Biochemist: The target is a ribbon-helix-helix protein of the CopG family, from a Nitrososphaerales archaeon.

Target sequence: MVKKFISISLPKDIVDRIDMIIKAGTLGYDSRPEFIKESVRKRLSELGHESGQTVRPFRIWDVTVDRVTIFDEMINRWVNIFIKEGVMTCELDRSEDCVHTKFVVEIPEVIAQFKRMGWKLPR

Starting binder: QNNLSGLTPEEQDQARHYGRAMERQYRRSRRGMSREQRREFRALIRQYRRAARRVRSYEELQDAANEIIIAMNAILDAQ

Folding the sequences together gives this model.
């Protein structure tokens, strides 16, 4: 099935700055569309947090020893929470403290894992 | 071994993890599915694996996984 796309126009100076980042290769983006899509997704996630929404529809997809995967229905996206030595990091938000990590610390299976490992629960 | 598929080793590991997560979800949920839903869910796992072999970037991997997961969620919601 073909995805639906729309076109938008951006000022040349902004696109030139994006091109510099892509050419430098330091952030791992391969193309203008990739950079823009990821930037917009990250901003939408931030705005969902700032909207004052107290209940956000997350679906738990998988819980393992080093990862929790949830589905964020606000942005229609899988979100990975990495767990290393008791520290949770949200892949999408690049944060140890966001709406996603706040949800994950309340999952009983995660709480049980932290207790088994002797890790202090975040917050 | 990075960049042969356009993904770092960590990103390649995440691609495999998505497949395992889908299989674990199937095992947890199959008792509540009809025979047709089980066939559809397993077909989606195969579709993900085919798509994952063709992705050229982590963004493409995440998009492919997202499309599949949305369809899987529809099956899970129909139970």
């Amino acid at each position: 099935m073909v995805k639906k796309f729309i076109s938008i126009s951006l000022p040349k100076d902004i696109v030139d700055r994006i091109d510099m980042i892509i050419k430098a290769g330091t952030l791992g983006y391969d193309s203008r569309p990739e950079f823009i899509k990821e930037s917009v997704r990250k901003r939408l996630s931030e705005l969902g947090h700032e909207s004052g929404q107290t209940v956000r529809p997350f679906r738990i997809w998988d819980v393992t020893v080093d990862r929790v995967t949830i589905f964020d229905e606000m942005i229609n996206r899988w979100v990975n929470i990495f767990i290393k030595e008791g520290v949770m990091t949200c892949e999408l938000d690049r944060s140890e403290d966001c709406v996603h990590t706040k949800f994950v610390v309340e999952i009983p299976e995660v709480i049980a894992q932290f207790k088994r490992m002797g890790w202090k629960l975040p917050r | 071994q990075n960049n042969l598929s356009g993904l770092t080793p960590e990103e390649q590991d995440q691609a495999r993890h998505y497949g395992r997560a889908m299989e674990r979800q199937y095992r947890r949920s199959r008792r509540g599915m009809s025979r047709e839903q089980r066939r559809e869910f397993r077909a989606l796992i195969r579709q993900y694996r085919r798509a994952a072999r063709r992705v050229r970037s982590y963004e493409e991997l995440q998009d492919a996984a997202n499309e599949i997961i949305i369809a899987m969620n529809a099956i899970l919601d129909a139970q």

Structural biologist: Every structure and effect on binding discussed here comes from computational prediction, with nothing measured.

Biochemist: What does N66→D do in the binder's third helix?

Structural biologist: Predicted affinity falls. Asparagine hydrogen-bonds to the backbone of target N76 and W78. Aspartate keeps the W78 bond and forms a salt bridge with target R77, but loses the N76 bond, perhaps because it cannot donate hydrogen as an amide can.

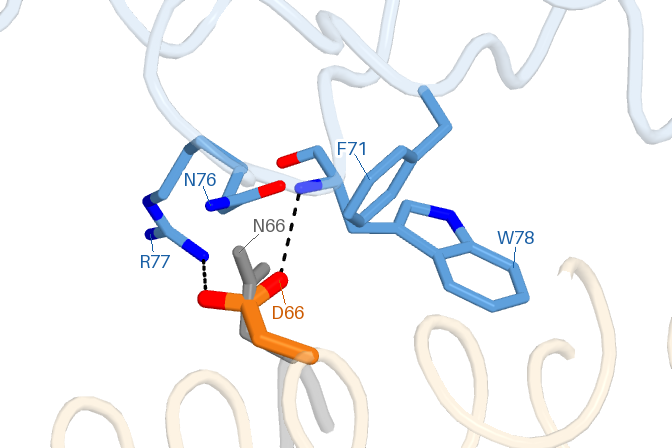
N66→D near target N76, R77 and W78, with the old side chain gray, the new one orange and target residues blue. Throughout, dashed lines are the polar contacts of just the one model drawn; the discussion ignores those that don't recur across predictions.

Biochemist: And Y18→V, in the first helix, with I69→S in the third?

Structural biologist: The pair is predicted to be damaging. Valine still touches target W78 but lacks tyrosine's hydrogen bond to target N80. Serine stays against target F71 and W78 but no longer reaches W61. Either mutation could be responsible.

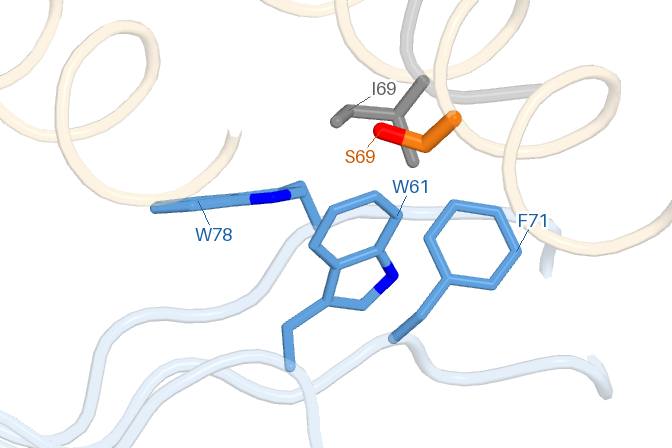
I69→S beside target W61, F71 and W78.

Biochemist: How about D77→E, in the third helix?

Structural biologist: It is predicted to be deleterious. Both acids pair with target R59, but the longer glutamate also brings its charge near target E73, which may repel it.

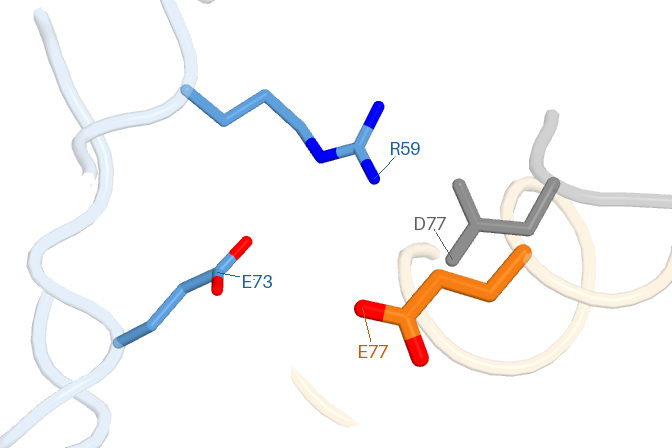
D77→E with target R59 and E73.

Biochemist: What happens with A21→V and Q25→K in the first helix?

Structural biologist: Predicted affinity rises, and this mutant becomes the parent sequence. Alanine touches only target D62, whereas valine also reaches W61 and W78. Lysine keeps glutamine's contact with W61 and adds a hydrogen bond to the backbone of target I60. Either or both could account for the gain.

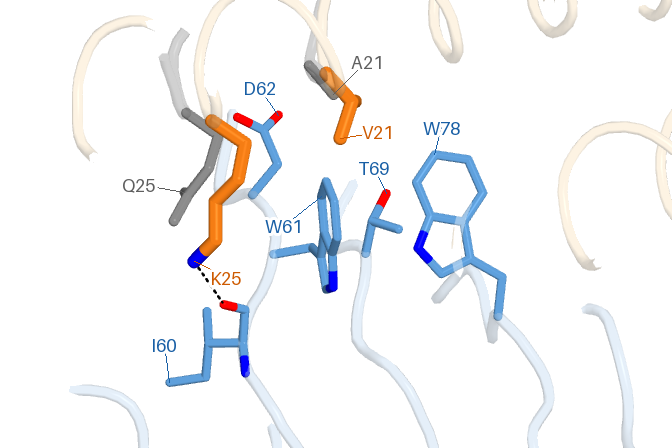
A21→V and Q25→K near target I60, W61, D62 and W78.

Biochemist: What does N66→D do in this background?

Structural biologist: It is predicted to be damaging. Aspartate again trades the backbone hydrogen bond to target N76 for a salt bridge with R77, apparently a poor exchange.

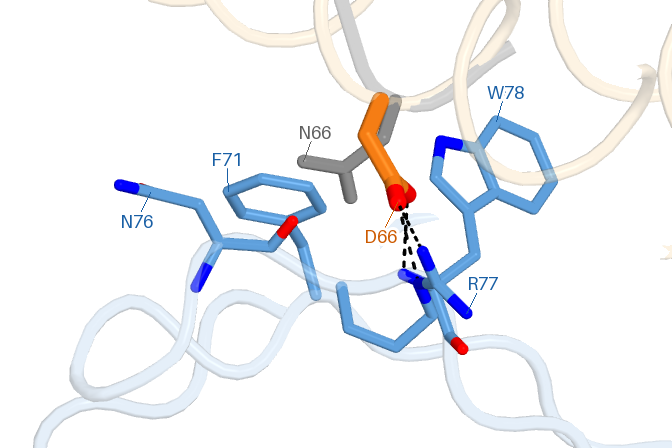
N66→D near target N76, R77 and W78, with the old binder overlaid on the new pose.

Biochemist: And D63→N with A65→I, both in the third helix?

Structural biologist: Predicted affinity falls sharply. D63 only grazes target R77, and asparagine finds no lasting partner. Isoleucine meets target W78 as alanine does, but binder Y18, R28 and N66 lose hydrogen bonds to the target. The extra bulk may displace the binder, though the mutations aren't separated.

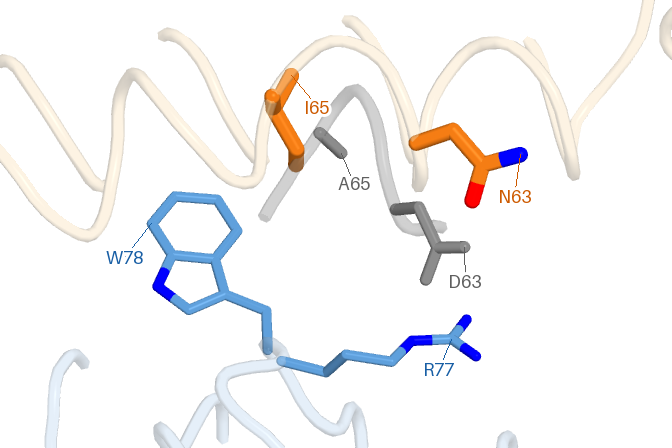
D63→N and A65→I beside target R77 and W78.

Biochemist: What about A65→V with N66→L?

Structural biologist: Together they are predicted to be strongly deleterious. Valine loses alanine's contact with target W78. Leucine rests against target N76, but its hydrocarbon side chain cannot make asparagine's hydrogen bonds to the target backbone.

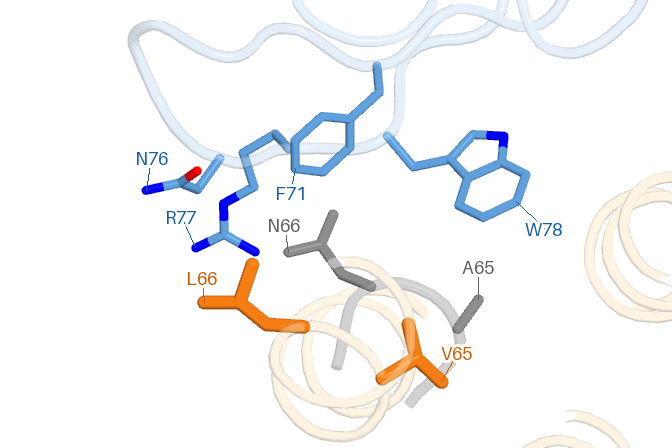
A65→V and N66→L near target N76, R77 and W78.

Biochemist: How does I69→G fare?

Structural biologist: It is predicted to be advantageous and joins the parent sequence. Isoleucine lies against target W61, F71 and W78, while glycine merely brushes the last two. However, binder F41 now reaches W61, the backbone of binder A65 hydrogen-bonds to W78, and binder H17 bonds to target T69. Removing the side chain may let the surfaces settle closer, even though glycine generally destabilizes helices.

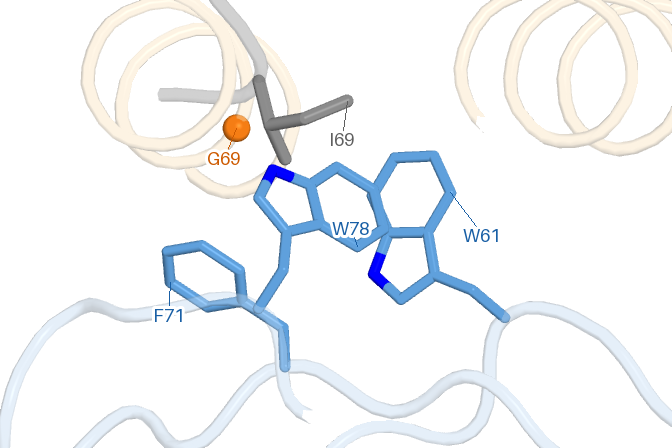
I69→G with target W61, F71 and W78.

Biochemist: What is the effect of Y18→D?

Structural biologist: A large drop in predicted affinity. Aspartate still hydrogen-bonds to target N80 but gives up the ring's contact with W78, and binder D13, Q14 and H17 lose polar links. A hydrogen bond alone seems insufficient here.

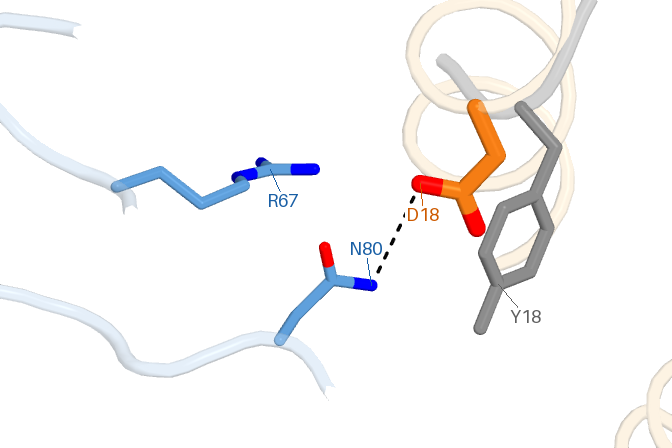
Y18→D near target R67 and N80, with the old binder overlaid on the new pose.

Biochemist: And N66→D, now that glycine is at 69?

Structural biologist: It is predicted to be neutral, and isn't carried forward. Aspartate keeps the backbone bond to target W78 and adds the R77 salt bridge. Asparagine in this parent sequence already lacks the N76 bond, so there may be less to lose.

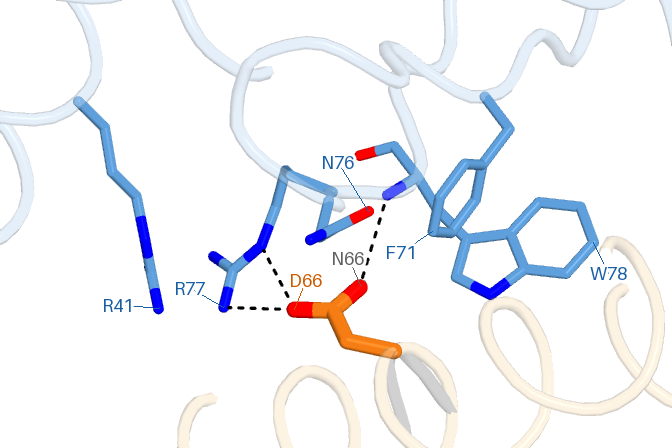
N66→D near target N76, R77 and W78, with the old binder overlaid on the new pose.

Biochemist: What about R24→N, in the first helix?

Structural biologist: The mutation is predicted to be tolerated, with no real gain, so arginine stays. Its salt bridge to target D62 gives way to a glancing contact, suggesting that this charge pair contributes little.

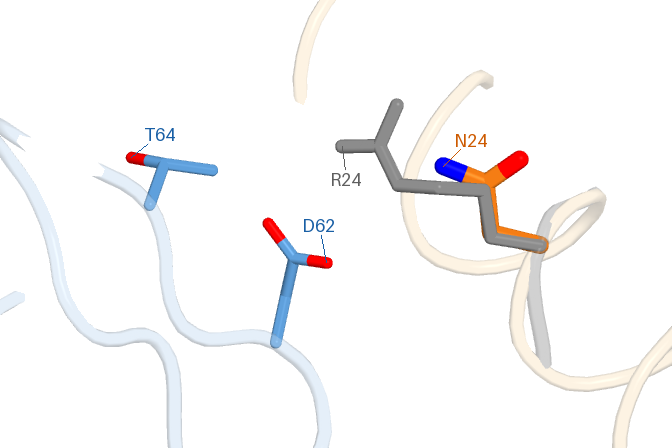
R24→N beside target D62 and T64.

Biochemist: What does N66→L do alone?

Structural biologist: Predicted affinity falls steeply. Leucine touches target F71 and N76, but the R77 contact and the bond to the W78 backbone disappear. Unlike asparagine or aspartate, it probably leaves that backbone without a polar partner.

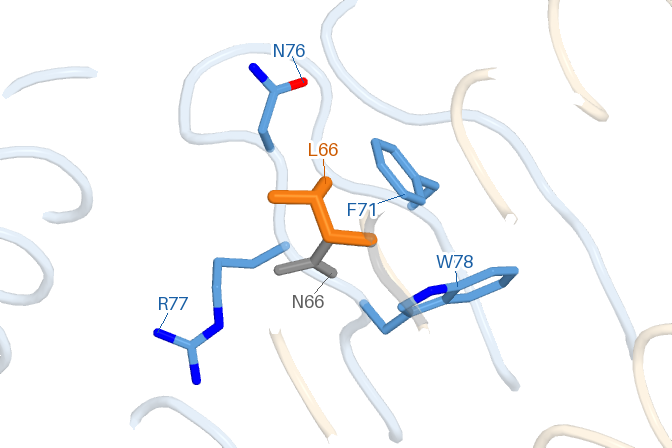
N66→L near target F71, N76, R77 and W78, with the old binder overlaid on the new pose.

Biochemist: And K25→M?

Structural biologist: That is predicted to be beneficial, and the parent sequence takes it. Methionine gives up lysine's bond to the backbone of target I60 but stays against W61, where binder N73 swaps a hydrogen bond for side-chain packing. An uncharged, flexible chain may suit the tryptophan ring better.

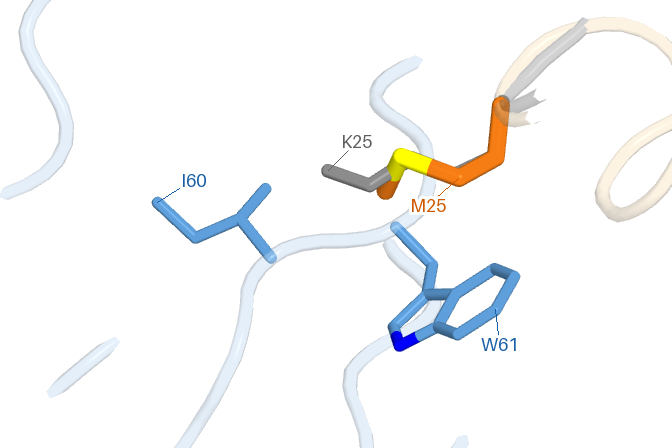
K25→M near target I60 and W61, with the old binder overlaid on the new pose.

Biochemist: How does Y18→F compare?

Structural biologist: It is predicted to be deleterious. The ring still meets target W78, but without the hydroxyl there is no hydrogen bond to N80. Taken with the aspartate mutant, this suggests that both ring and hydroxyl matter.

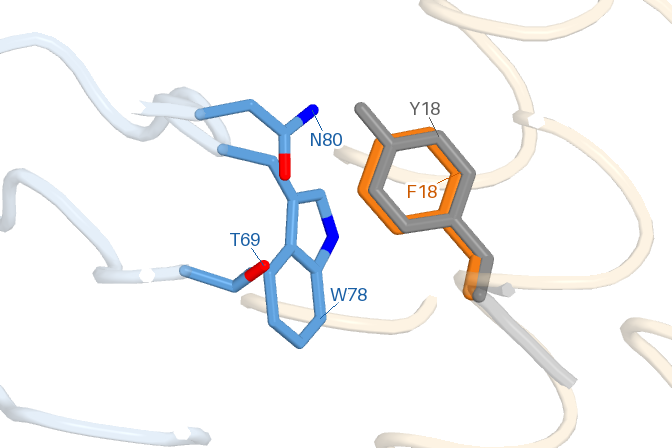
Y18→F with target T69, W78 and N80.

Biochemist: What about M25→Q with Y58→S, in the third helix?

Structural biologist: Predicted affinity falls. Glutamine still touches target W61, although it is more polar than methionine. Serine loses tyrosine's hydrogen bond and close contact with target E91. The cost can't be assigned to either alone.

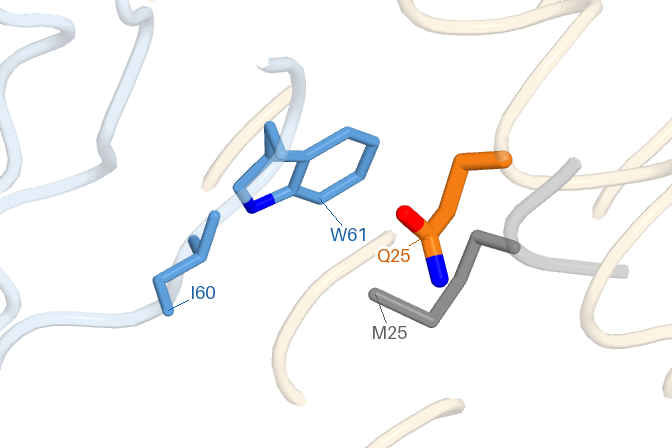
M25→Q beside target I60 and W61.

Biochemist: And D63→S?

Structural biologist: It is predicted to be neutral, so the parent sequence stands. Neither side chain holds a lasting contact with the target, which probably explains the indifference.

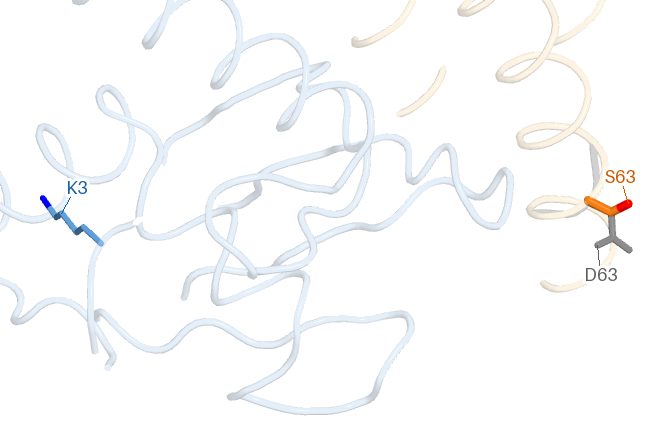
D63→S with target K3.

Biochemist: Which design comes out best overall?

Structural biologist: The one carrying A21→V, Q25→M and I69→G. It is predicted to bind far better than the starting binder, with a confidently modelled interface.

Final binder: QNNLSGLTPEEQDQARHYGRVMERMYRRSRRGMSREQRREFRALIRQYRRAARRVRSYEELQDAANEIGIAMNAILDAQ

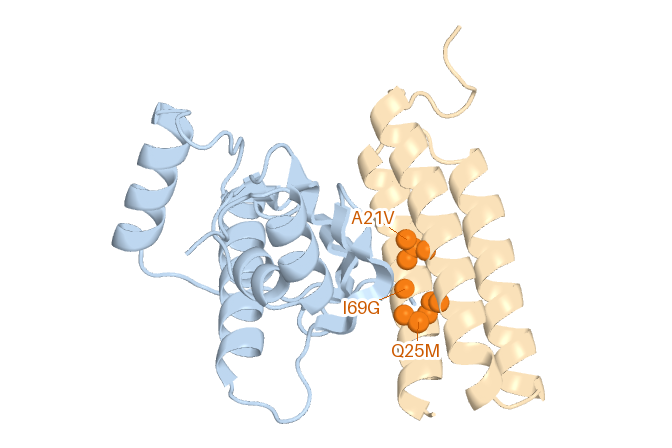
The final complex, with the target pale blue, the binder pale orange and side chains that differ from the start as orange spheres.

Biochemist: So what does this target want from a binder?

Structural biologist: The predictions favor nonpolar cover for the tryptophans on its strands, with hydrogen bonds alongside. Target W61 is met by binder V21, M25, F41, M72 and L76, and target W78 by Y18 and M22. Binder position 18 does best with tyrosine, whose hydroxyl reaches target N80. Methionine beats lysine at 25, and glycine beats isoleucine at 69.

Position 66 favors a small polar side chain that can bond to the target backbone, with asparagine the safest. At 77, aspartate is preferred for pairing with target R59. The binder's charges at 24 and 63 appear dispensable in the later designs.

The predictions argue against leucine at 66, glutamate at 77, and losing either the ring or the hydroxyl at 18. Enlarging A65 or shortening Y58 also looks risky, though both appear only in double mutants.